Engineer: How does a binder grip an exposed strand that offers both backbone hydrogen bonds and greasy side chains? That is the problem on this PAAR domain-containing protein from Betaproteobacteria.

The target is: MAQRPVIRKGDTTSHGGVVVTGDETVVIFGQPMARVGDQVTCPRCNGTHVIVEGIETTGSDRKTALEGMKTSCGATLIASQRFYQLG

The starting nanobody is: QVQLQESGGGLVQAGGSLRLSCAASGGTSSLNAMGWFRQAPGKEREFVAASVWIGIIEYYADSVRGRFTISRDNAKNTVYLEMNSLKPEDTAVYYCAAERGNGDRAYRARYYSFWGQGTQVTVSS

Analyst: Every structure and binding verdict here is computed, not measured. Numbering is sequential along each chain, not an antibody scheme. The binder's Ile56 and Glu58 in CDR2 and framework Tyr60 pair backbone to backbone with target Phe29, Val27 and Thr25, respectively.

Engineer: Binder Ala109, in CDR3, has no steady target contact. Does A109E impair binding?

Analyst: No, predicted binding is left intact. Glutamate finds no partner either, and the starting design remains the incumbent.

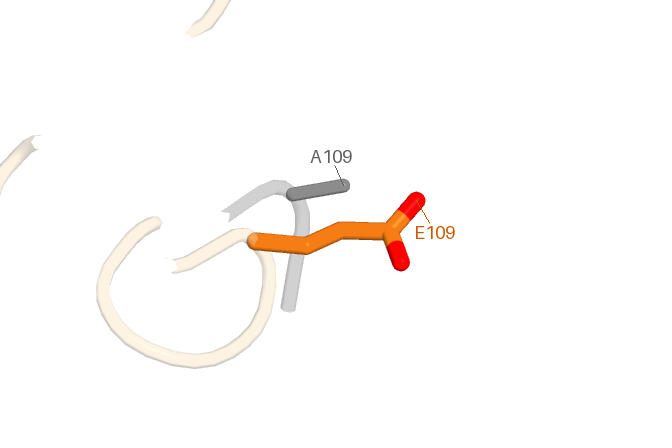
A109E, with no target residue near enough to draw; close-ups show old side chains gray, new ones orange and target residues blue. Only one of the repeated predictions is pictured each time, with dashes for its possible hydrogen bonds; the text goes by what most predictions agree on, which may be fewer bonds.

Engineer: Binder Tyr59, in CDR2, rests against target Val26. Does Y59S weaken or strengthen the association?

Analyst: It weakens it in the prediction, so tyrosine stays. No reliable pose emerges, but serine is plausibly too small to replace the ring.

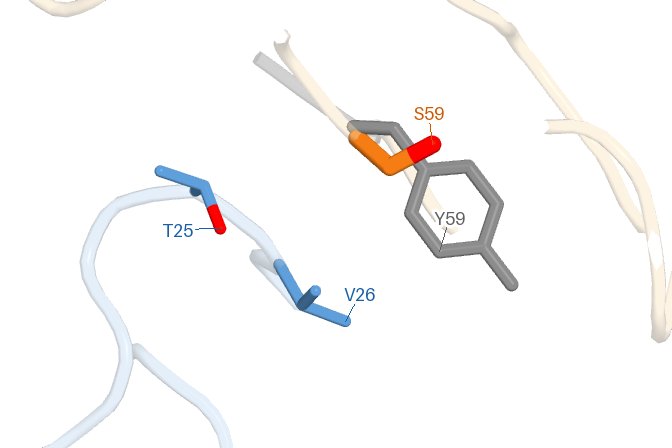
Y59S beside target Thr25 and Val26.

Engineer: Binder Asp104, in CDR3, grazes target Thr58. What does D104P do?

Analyst: It weakens predicted binding and is dropped. The pose is uncertain; proline may restrict the loop's backbone unfavorably.

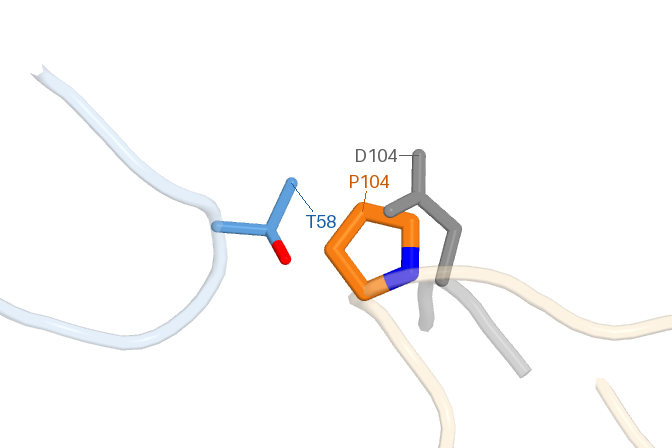
D104P laid onto the earlier design's pose, with target Thr58.

Engineer: Give me a call on D104E, at that same light contact: keep, cut, or indifferent?

Analyst: Indifferent; computed binding is flat, so Asp104 stays. Glutamate makes no steady contact, suggesting that proline's cost involves more than losing that touch.

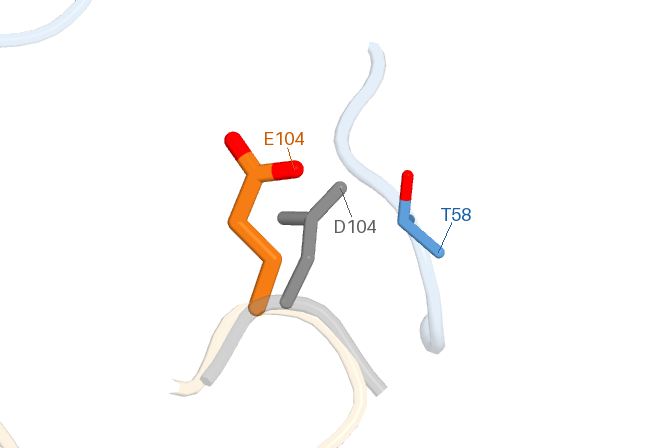
D104E near target Thr58.

Engineer: In CDR2, Trp53 has no steady contact and Ile57 leans on target Tyr84. Do W53H and I57V together impair binding?

Analyst: No, they improve predicted binding and make the new incumbent. His53 meets target Tyr84, while Val57 touches both that ring and target Ile28. Smaller side chains may fit more snugly, though neither swap can take sole credit.

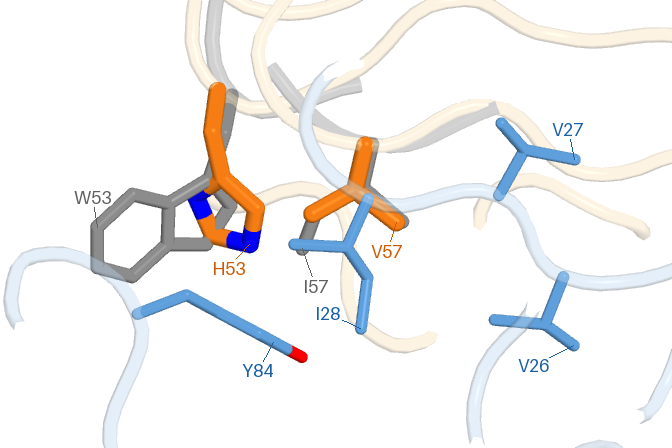
W53H and I57V with target Val26, Val27, Ile28 and Tyr84.

Engineer: Binder Ile56 lies against target Phe29 and pairs with its backbone. Does I56R weaken or strengthen the association?

Analyst: It weakens the modelled association sharply and is dropped. There is no dependable pose; a long, charged side chain probably suits this aromatic patch poorly.

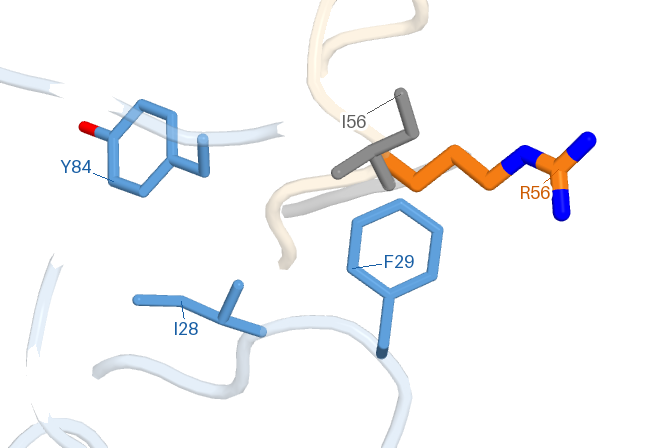
I56R with target Ile28, Phe29 and Tyr84.

Engineer: CDR3's Tyr107 touches target Gly59 in the starting design but has no steady contact in the incumbent. What does Y107R do?

Analyst: It greatly strengthens predicted binding and is carried forward. Arg107 hydrogen-bonds to the backbone of target Gly59, likely because arginine has the reach and donors to engage an exposed carbonyl.

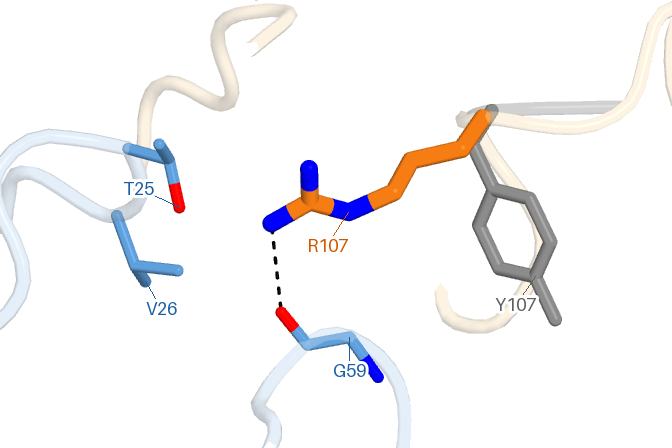
Y107R with target Thr25, Val26 and Gly59.

Engineer: Nearby, binder Arg105 lacks a steady partner. Keep, cut, or indifferent on R105F?

Analyst: Indifferent; predicted binding is flat. Phenylalanine also fails to engage the target, and Arg105 stays.

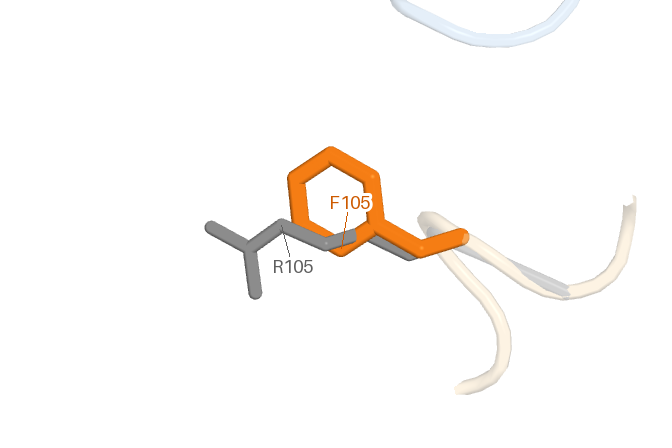
R105F, with no target residue close enough to draw.

Engineer: CDR3's Ala106 has no stable target contact either. Does A106V impair binding?

Analyst: No, it improves computed binding and joins the incumbent. Val106 itself makes no steady contact, but binder Tyr59 now meets target Gly59, and binder Arg107 gains a hydrogen bond to the backbone of target Thr25. The branched side chain may act indirectly by shaping the loop.

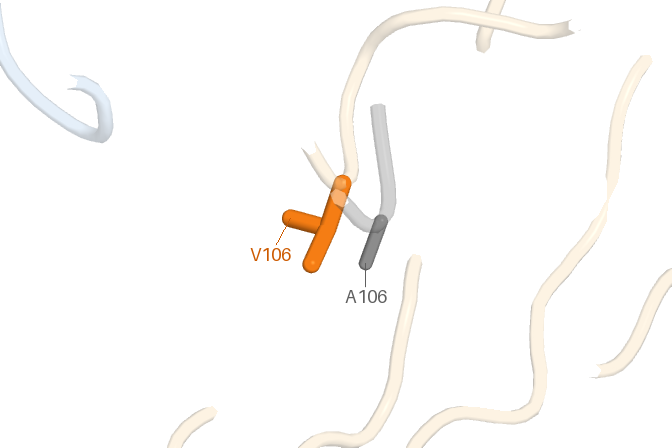
A106V, with no target residue within drawing range.

Engineer: Binder Arg105 now brushes target Thr58. Does R105E weaken or strengthen the association?

Analyst: Neither, by prediction, so the incumbent stands. Glu105 settles against target Thr58, but charge seems to matter little here.

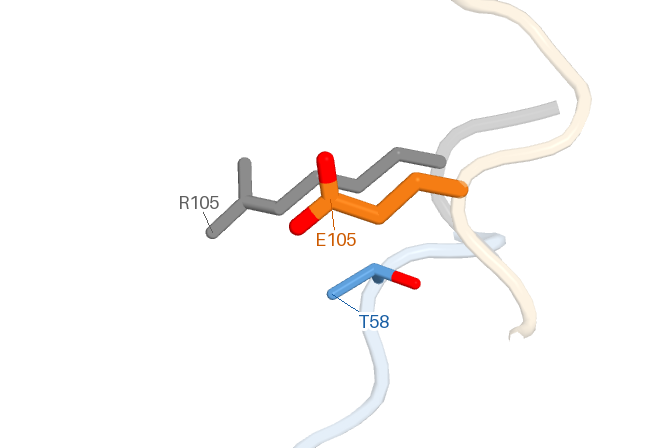
R105E beside target Thr58.

Engineer: Binder Val57 contacts target Ile28 and Tyr84, and binder Tyr59 contacts target Val26 and Gly59. What do V57W and Y59N do together?

Analyst: They weaken predicted binding severely and are dropped. No trustworthy pose results. Tryptophan may crowd its site and asparagine may forfeit the ring's packing, but their effects cannot be separated.

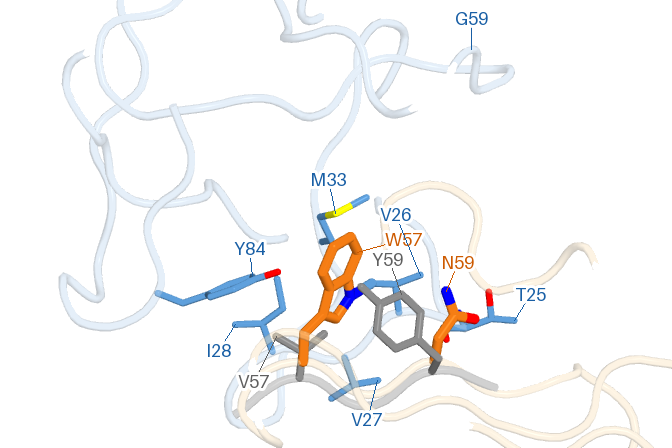
V57W and Y59N with target residues including Val26, Ile28, Gly59 and Tyr84.

Engineer: What is your call on Y59E alone, replacing that ring over target Val26 and Gly59?

Analyst: Cut; predicted binding is far worse. Glu59 still reaches target Val26 but loses target Gly59. A carboxylate is probably costly to desolvate against this nonpolar surface.

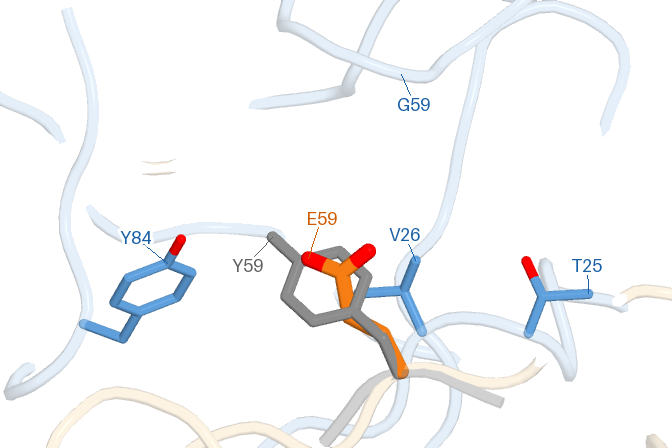
Y59E with target Thr25, Val26, Gly59 and Tyr84.

Engineer: Binder Ile56 now touches target Tyr84 as well as Phe29, while binder Tyr59 still covers target Val26 and Gly59. Does I56V with Y59S impair binding?

Analyst: Yes, modelled binding is heavily impaired, and the incumbent stands. Val56 keeps its backbone bond and packing with target Phe29, trading target Tyr84 for Phe83. Ser59 only skims target Thr25, and binder Arg107 loses its bond to target Gly59. Given its earlier result, Y59S is the likelier cause.

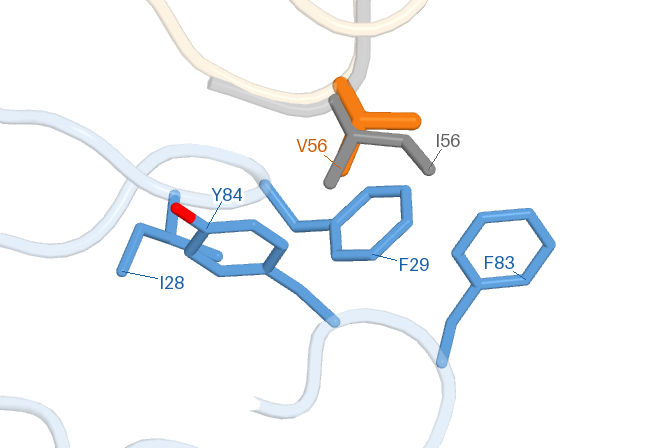
I56V with target Ile28, Phe29, Phe83 and Tyr84.

Engineer: Y59F removes just the hydroxyl from the ring on target Val26 and Gly59. Does it weaken or strengthen the association?

Analyst: It does neither in the prediction, so Tyr59 stays. Phenylalanine preserves both contacts, suggesting that the ring is what counts.

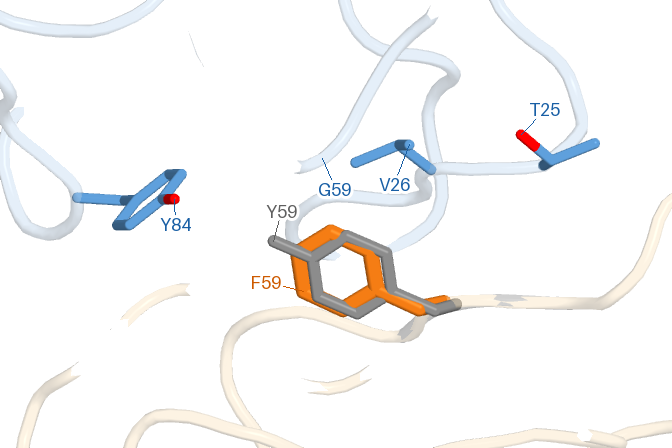
Y59F with target Thr25, Val26, Gly59 and Tyr84.

Engineer: Binder His53 sits against target Tyr84, and CDR3's Asn102 has no steady contact. What do H53W and N102D do together?

Analyst: They weaken computed binding and are dropped. Trp53 still touches target Tyr84 and Asp102 finds no partner, so the contacts do not explain the loss.

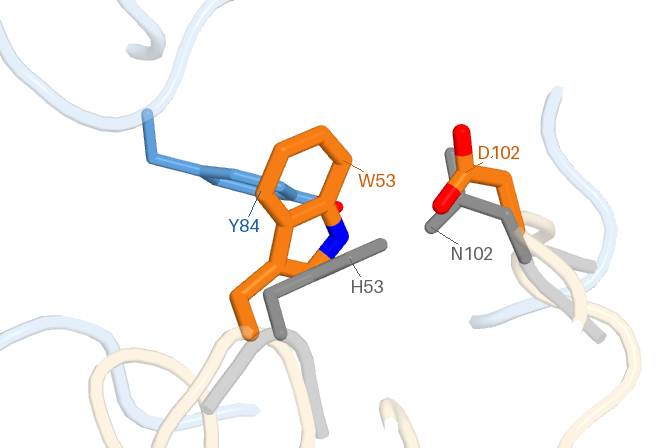
H53W and N102D with target Tyr84.

Engineer: Take binder Ile56 again, on target Phe29 and Tyr84. Keep, cut, or indifferent on I56V alone?

Analyst: Indifferent; predicted binding is flat, and Ile56 stays. Valine retains both contacts and the backbone bond, which further implicates serine in the paired design's loss.

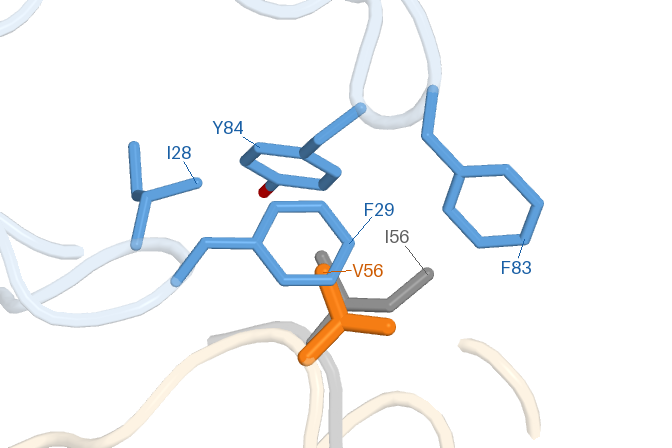
I56V with target Ile28, Phe29, Phe83 and Tyr84.

Engineer: Does H53Y, replacing the binder histidine against target Tyr84, impair binding?

Analyst: No, binding is expected to stay intact, and His53 is retained. Tyrosine makes the same contact, so either ring seems to serve.

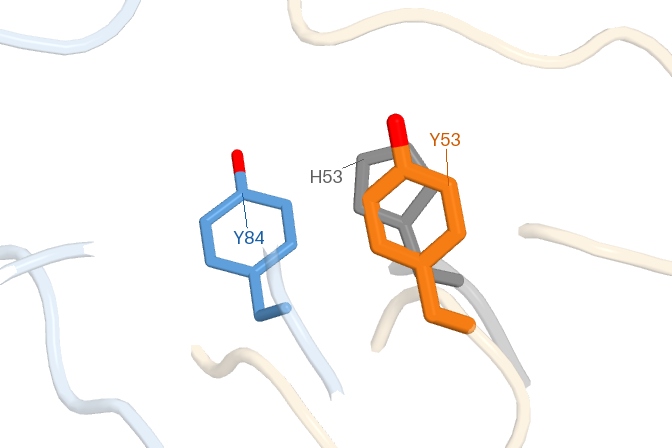
H53Y beside target Tyr84.

Engineer: Which design is best overall?

Analyst: The one carrying W53H, I57V, A106V and Y107R, with a confidently modelled interface and far better predicted binding than the start.

Its sequence is: QVQLQESGGGLVQAGGSLRLSCAASGGTSSLNAMGWFRQAPGKEREFVAASVHIGIVEYYADSVRGRFTISRDNAKNTVYLEMNSLKPEDTAVYYCAAERGNGDRVRRARYYSFWGQGTQVTVSS

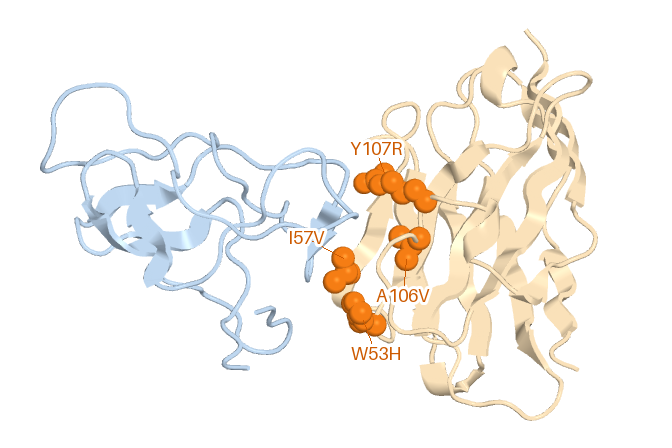
The whole final complex, with the target pale blue, the binder pale orange and side chains that differ from the start as orange spheres.

Engineer: What does this target want from a binder?

Analyst: The predictions favor backbone pairing from binder Ile56, Glu58 and Tyr60 to target Phe29, Val27 and Thr25, with nonpolar packing alongside. That means isoleucine or valine at binder position 56, and an aromatic ring at 59 over target Val26 and Gly59. Around target Ile28 and Tyr84, they favor binder Val57 together with histidine or tyrosine at 53.

In CDR3, they favor Arg107 hydrogen-bonding to the backbone of target Thr25 and Gly59, with Val106 apparently helping indirectly. Binder Asp104 also hydrogen-bonds to target Thr58 in the final model, while binder positions 105 and 109 tolerate the swaps tried.

They disfavor arginine at binder position 56, small polar or acidic residues at 59, and proline at 104. V57W with Y59N and H53W with N102D also fare badly, but are judged only as pairs.